Designing a minibinder against a Hyphomicrobiales periplasmic lipoprotein

The target is a periplasmic lipoprotein from Hyphomicrobiales, possibly a single domain of it.

Target sequence: MSLFRKLPFVALGFALALTGCKFIETAELAARKEAAAKPKAGVGATAMWGAQVVPYFNEKAHPFAEVRPAIAADLDAAGRSFGYREVQEGAPWNFAVRVKGTVVAANTQSRAATAELDTDGDGKGDVTLQLGPVIKGTSIRDVLPFVSFTQYSNQIEFADVAKAFNNQAYETALKDLPRDKLVGASVEATGVFTMKSKGDKIALTPVLLSLGGGT

The starting design, a helical minibinder of 92 residues: EEESLEELFEKFEKKFREVMEMIEKKGLGGFFDRLQKIYVKYLVLVMDKKAQMKKKDGDEEEREDALNFWRRKLIEMISQLEEIMKEVEKAQ

Predicted structure:
């Protein structure tokens, strides 16, 4: 069903007057010109990585040890204190965090590789680290208050920003990890996860990651 | 709990018609340029959605991200229509 056909009442009511026909025709021409224009936003998402994205995480990330119990108590209150979302009701919260722990399991056979991180010493994984090269979700884009959907006129450009950030996380923090030696390693990571409901699994996308001994 | 994309398109069309009718009724043609700018953005969004709906490839996360983008744009445009309506109500 064409949405242009669902507009004829507004257009028809206005088109019964000469000004209504001109209004619609002018708007249709302007929209076609705008849709055909080359995009100017979205370029340089990769260039933002070192200059804006990584510094944001270094400055604004909260300790996961503080965020986790706050989420367990009240997700929305934790979101207001520690999280970010551009739009309000119904949108998931995004949390930039610093986390420390020990890898208790890893799945490095998949292109969407993961590691399970024990953050509280109980021997159970509390956080899933996404290791890539396939990284799921849009959390890096969505936690950044200086990146807004309002800056983009088409969906693909906005989606490509998220993909570019995930790619930068993989290329700069994750691709050179010794994937066959992760279990038992100490990890210190700064990254982001998105949470809609407080029972959801935590899938962290690392922006910065170091392995044991401070290297 | 959230309005569907289809409901938001219908809400935009209804609000746009209400604002247009009020401007015409009050003879406040000075608002037509602002209204037309919003309508252009709406048509761009419709064209974008139509183009992306022809592509069947994409995982569930990519599809959900696209739907959220279009919903957010519609909510923004509806809010702009509501602001114009308030100004038209106060005019004269």
């Amino acid at each position: 069903m064409s949405l242009f056909r669902k507009l004829p009442f507004v257009a028809l009511g206005f088109a019964l007057a000469l000004t209504g026909c001109k209004f619609i025709e002018t708007a249709e021409l302007a929209a076609r010109k705008e849709a055909a224009a080359k995009p100017k936003a979205g370029v340089g998402a990769t260039a933002m990585w070192g200059a804006q994205v990584v510094p944001y995480f270094n400055e604004k990330a909260h300790p996961f040890a503080e965020v986790r119990p706050a989420i367990a108590a009240d997700l929305d209150a934790a979101g207001r204190s520690f999280g970010y979302r551009e739009v309000q009701e119904g949108a998931p919260w995004n949390f930039a965090v610093r986390v420390k722990g020990t890898v208790v399991a890893a799945n490095t056979q998949s292109r969407a590789a993961t590691a399970e991180l024990d953050t509280d010493g109980d021997g159970k994984g509390d956080v899933t680290l996404q290791l890539g090269p396939v990284i799921k979700g849009t959390s890096i884009r969505d936690v950044l208050p200086f990146v807004s959907f309002t800056q983009y006129s088409n969906q693909i450009e906005f989606a490509d920003v998220a993909k570019a950030f995930n790619n930068q996380a993989y290329e700069t923090a994750l691709k050179d990890l010794p994937r066959d030696k992760l279990v038992g390693a100490s990890v210190e990571a700064t990254g982001v996860f998105t949470m809609k409901s407080k029972g959801d699994k935590i899938a962290l996308t690392p922006v910065l990651l170091s392995l044991g001994g401070g290297t | 709990e959230e309005e569907s994309l289809e409901e938001l398109f219908e809400k935009f069309e209804k609000k746009f018609r209400e604002v247009m009718e009020m401007i015409e009724k009050k003879g406040l043609g000075g608002f037509f340029d602002r209204l037309q700018k919003i309508y252009v953005k709406y048509l761009v969004l419709v064209m974008d959605k139509k183009a992306q709906m022809k592509k069947k490839d994409g995982d569930e996360e990519e599809r959900e991200d696209a739907l959220n983008f279009w919903r957010r744009k519609l909510i923004e445009m509806i809010s702009q229509l509501e602001e114009i309506m308030k100004e038209v109500e106060k005019a004269q």

The site has two parts. A helical stretch around target F23 to A35 mainly meets the binder's second helix. A patch spanning target F149 to F158, bordered by the charged R141 and K163, mainly meets the third. All structures and outcomes here come from comparing computed models, and none is measured. Changes always refer to binder residues.

Step 1. D65N/K73M is compared with the running best, here the starting design, and its predicted binding is equivalent. In the third helix, N65 gives up the salt bridge to target R141. M73 still rests on target F149 but cannot make lysine's hydrogen bond to the backbone of target Y152. New polar contacts with target Q155 and E86 may compensate. The starting design stays.

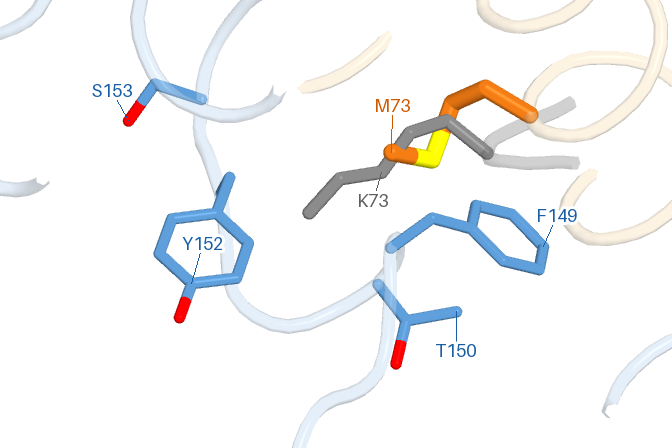
K73M beside target F149, T150, Y152 and S153, with the old side chain gray, the new one orange and target residues blue. The close-ups each come from a single predicted structure, whose polar contacts are dashed; the text counts only contacts that most of the models share.

Step 2. The predicted outcome for E2L/R17Q, against the running best, is a wash. Loop position 2 only grazes target E89 with either side chain, and first-helix position 17 loses a faint contact with target F9. Both seem too peripheral to matter, and neither change is kept.

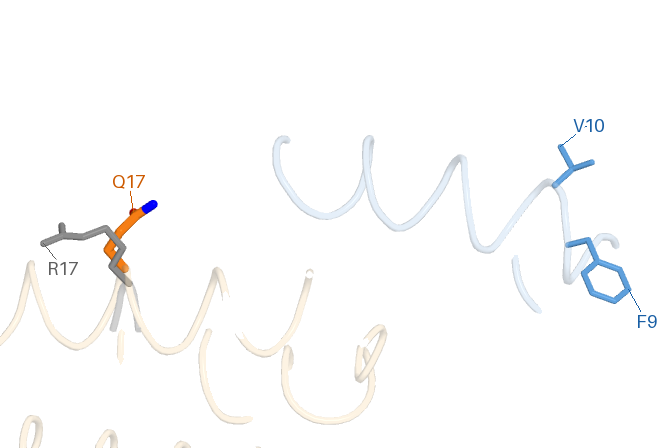
R17Q with target F9 and V10.

Step 3. E13N/E24D may well bind as tightly as the running best, by prediction. Neither first-helix glutamate has a lasting target contact. N13 now brushes target P8 and V10, and D24 lies against target L16, but small polar groups probably gain little from these nonpolar neighbors. The pair is set aside.

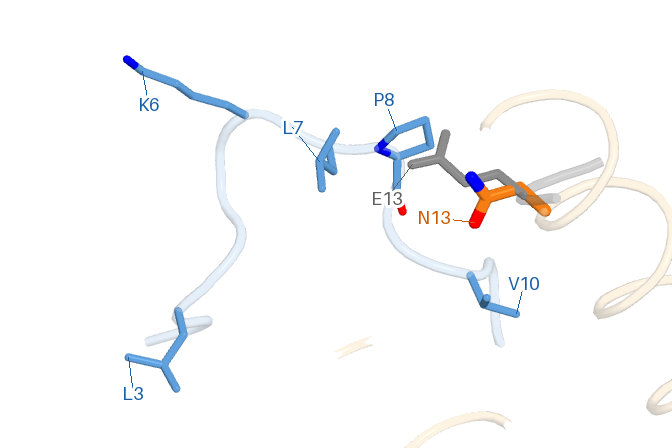
E13N with target L3, K6, L7, P8 and V10.

Step 4. With E2Q/F69I, predicted affinity falls sharply. The third-helix F69 ring sits among target F149, Y152, N154, Q155 and F158. The smaller, branched isoleucine keeps only Q155 and F158 of these, and adds target A159. The binder shifts, and its D48 loses a hydrogen bond to the backbone of target Q155. Q2 forfeits only marginal contacts, so the missing ring is the likelier cause. Both changes are dropped.

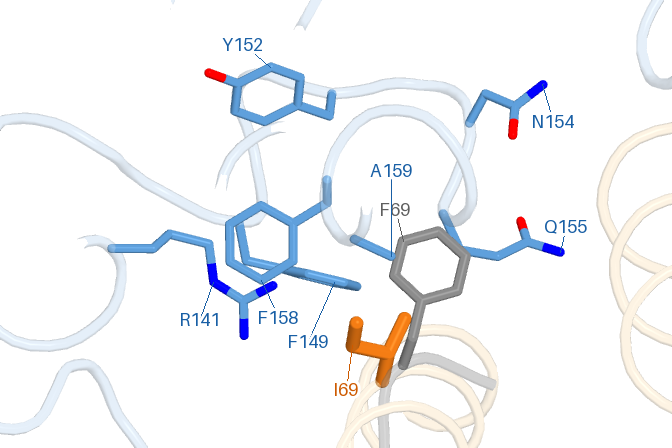
F69I with target R141, F149, Y152, N154, Q155, F158 and A159.

Step 5. Set against the running best, F9L/Q52R is predicted to bind about equally. Binder position 9 stays clear of the target. In the second helix, R52 leans on target I156 as glutamine does, and its new charge finds no partner. The running best stands.

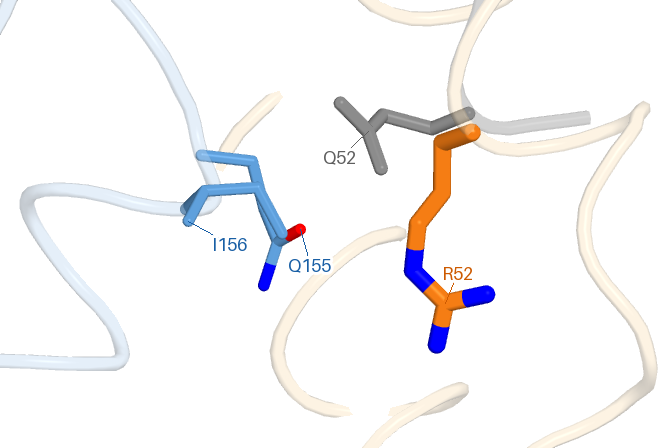
Q52R with target Q155 and I156.

Step 6. For E2H/E21M, the computed result is a draw. H2 just skims target G90, and first-helix position 21 makes no stable contact as either glutamate or methionine. Position 2 again looks tolerant. Neither change carries forward.

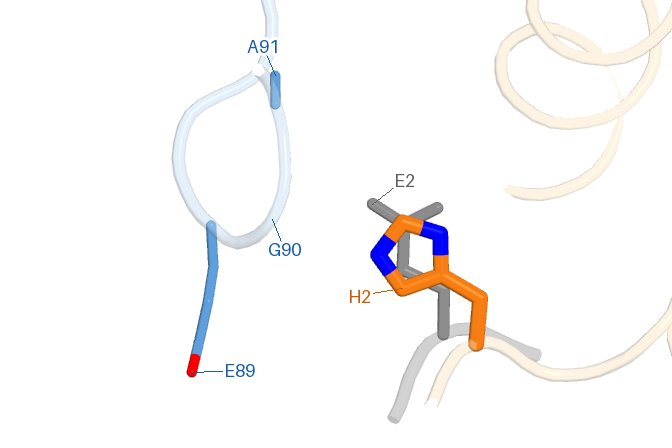
E2H with target E89, G90 and A91.

Step 7. V46A/F69L is expected to bind far less tightly than the running best. The variant has no reliable modelled placement, so its contacts cannot be read. Alanine shortens a second-helix side chain that touches target F4, and leucine removes the ring at 69. The result echoes step 4, suggesting that aliphatic side chains fill this aromatic patch poorly, though V46A may contribute. The pair is discarded.

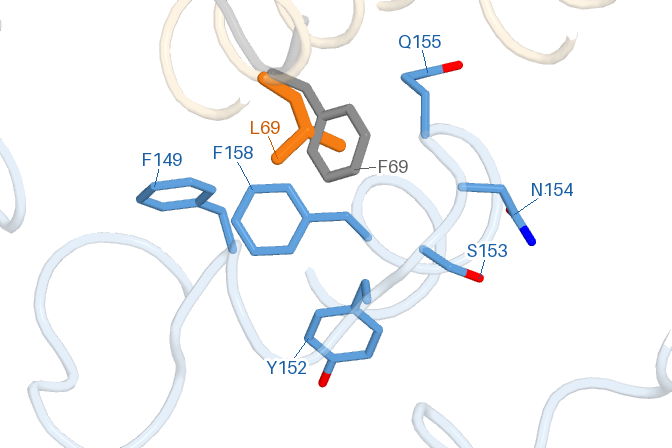
F69L, laid onto the earlier design's pose, with target F149, Y152, S153, N154, Q155 and F158.

Step 8. With F32E/L35V, modelled affinity stays where it is. Both second-helix positions only graze target F23, before and after, so there is probably little packing to lose. Binder E64 gains a salt bridge with target K196, to no evident net effect. The changes are not retained.

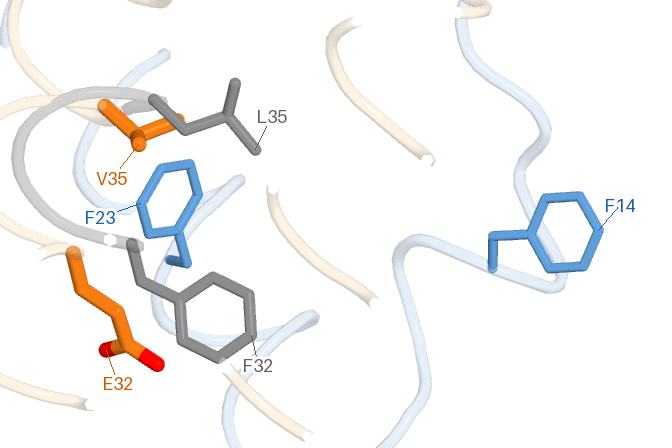
L35V and F32E with target F14 and F23.

Step 9. E2M/M20F is weighed against the running best, and its predicted binding is comparable. In the first helix, F20 takes over methionine's contact with target F23, and binder F32 now settles against that ring too. M2 is clear of the target. Extra aromatic contact here brings no apparent advantage, and the starting design remains.

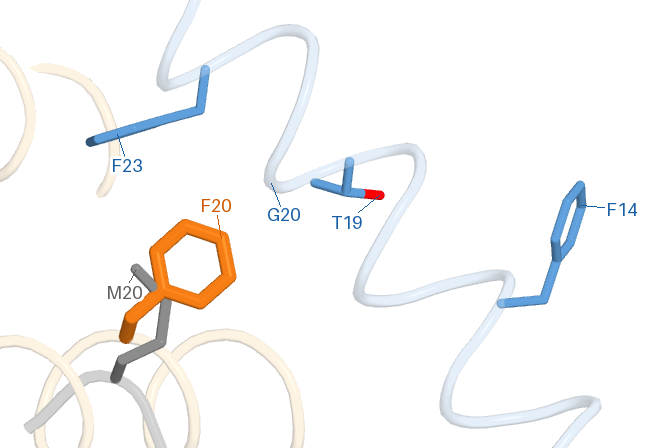
M20F with target F14, T19, G20 and F23.

Step 10. The predicted outcome for K14R/R72N is a gain. First-helix position 14 has no persistent target contact either way. In the third helix, N72 touches target V87 and F149, just as arginine does. A short, neutral amide may suit these nonpolar neighbors better than a long cation, but the contacts do not explain the gain, and neither change is tested alone. This variant becomes the running best.

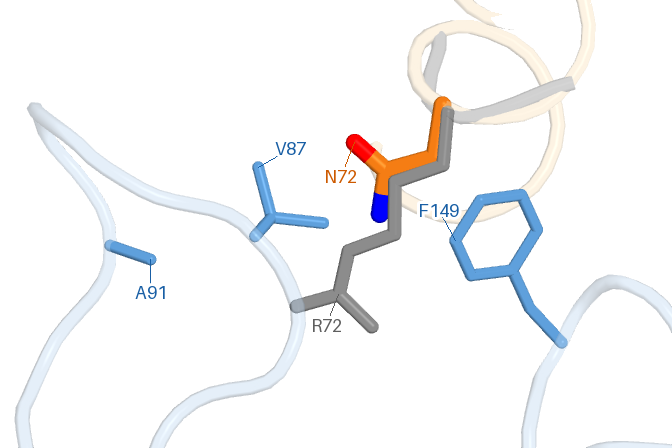
R72N with target V87, A91 and F149.

Step 11. M47Y/D65E is expected to bind less tightly than the new running best. Second-helix M47 lies along target A31, R32 and A35, and the stiffer tyrosine loses A35. E65 keeps the salt bridge to target R141 and adds contact with target A159, while binder K73 loses a hydrogen bond to the backbone of target F149. Either larger side chain could be disturbing the fit, and neither is kept.

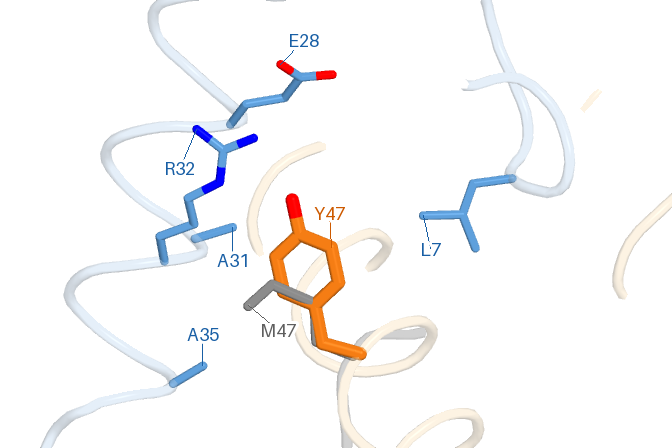
M47Y with target L7, E28, A31, R32 and A35.

Step 12. With F69W/K73R, predicted affinity falls. W69 donates a hydrogen bond to the backbone of target F149 and reaches target S153, but no longer packs against target F149 or Y152. R73 stays on target F149 while losing lysine's hydrogen bonds to the backbone of both residues. With steps 4 and 7, this suggests that phenylalanine's size and shape suit position 69, although every replacement comes with a second change. The running best holds.

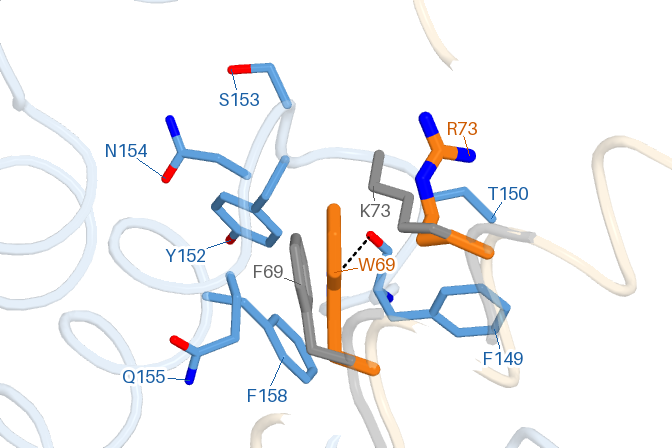
F69W and K73R with target F149, T150, Y152, S153, N154, Q155 and F158.

Step 13. E10W/Q52F is compared with the running best, and its modelled binding is much the same. W10, in the first helix, gives up a salt bridge to target R5. F52 trades target I156 for Q155, which binder D48 now packs against as well. A gain and a loss may be cancelling, or both may be small. The pair is not adopted.

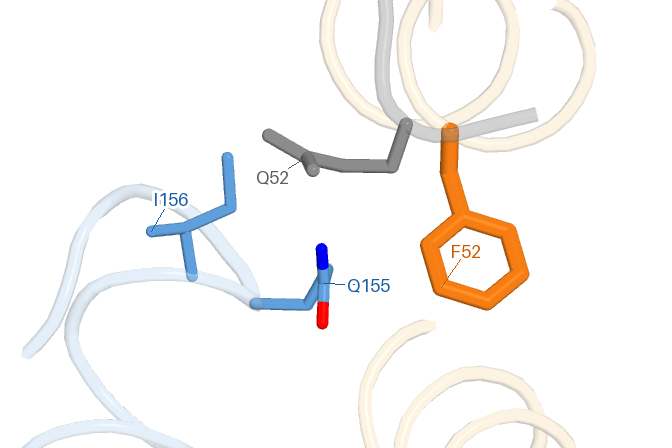
Q52F with target Q155 and I156.

Step 14. For Q52F/K73M, the computed result is an improvement. F52 again lies against target Q155, and binder V44 gains contact with target S153. M73 keeps its nonpolar contact with target F149 and sheds lysine's charge and backbone hydrogen bonds, which thus appear dispensable. Each change has tied before, alongside D65N or E10W, both of which remove a salt bridge. Those losses may have masked a benefit, but neither change can take sole credit. This variant is the new running best.

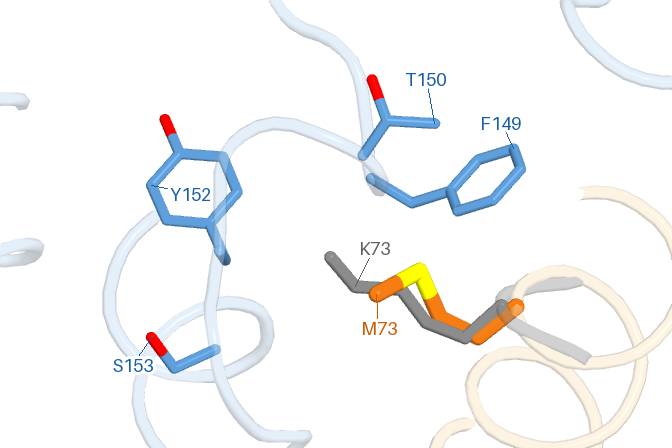
K73M with target F149, T150, Y152 and S153.

Step 15. R17W/M73I is predicted to bind less tightly than the running best. W17 merely swaps a faint contact with target A11 for one with target I24. I73 still touches target F149, but binder E76 loses its contact with that ring. A branched side chain may fit here less well than flexible methionine, though the tryptophan could share the blame. Neither change is kept.

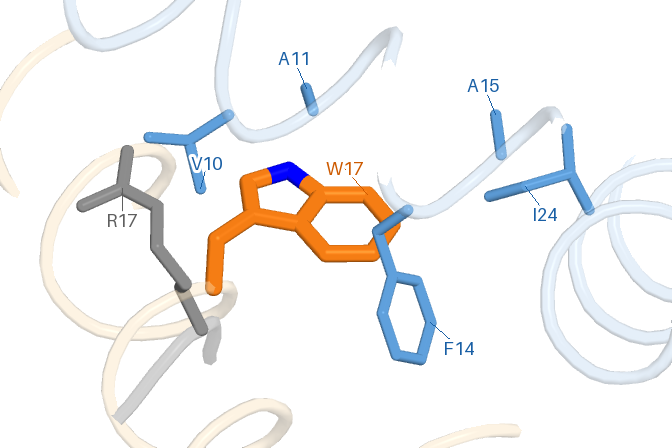
R17W with target V10, A11, F14, A15 and I24.

The best design overall is that of step 14, carrying K14R/Q52F/R72N/K73M. It is predicted to bind far better than the start, with a confidently modelled interface.

Final sequence: EEESLEELFEKFERKFREVMEMIEKKGLGGFFDRLQKIYVKYLVLVMDKKAFMKKKDGDEEEREDALNFWRNMLIEMISQLEEIMKEVEKAQ

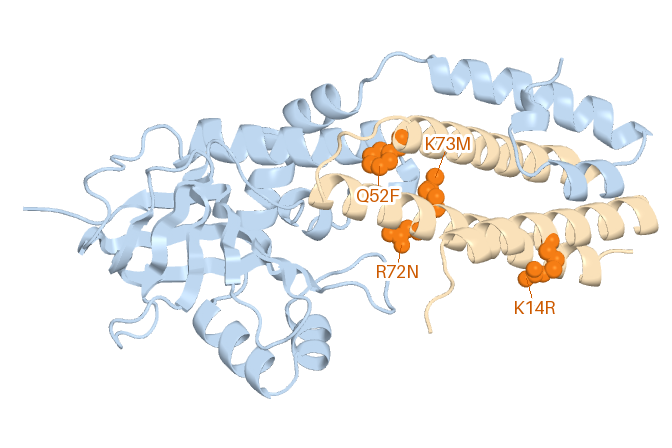
The final complex, with the target pale blue, the binder pale orange and side chains that differ from the start as orange spheres.

The predictions favor a binder that covers both parts of the site. Along the target's helical stretch, binder Y39, V40, L43, V44 and M47 supply largely nonpolar packing, and Q36 hydrogen-bonds to the backbone of target F23, though most of these go untested. At the other patch, the models prefer phenylalanine at binder 69, against target F149, N154, Q155 and F158. Around it they favor uncharged N72 and M73 on target F149, and F52 on target Q155, each as part of a paired change. Binder D48 holds the backbone of target Q155, while acidic E62, E64 and D65 pair with target K163, K196 and R141.

The predictions argue against smaller aliphatic residues or tryptophan at binder 69 and, less firmly, against tyrosine at 47 and isoleucine at 73. Changes at peripheral binder positions such as 2, 9, 13 and 21 appear to offer little.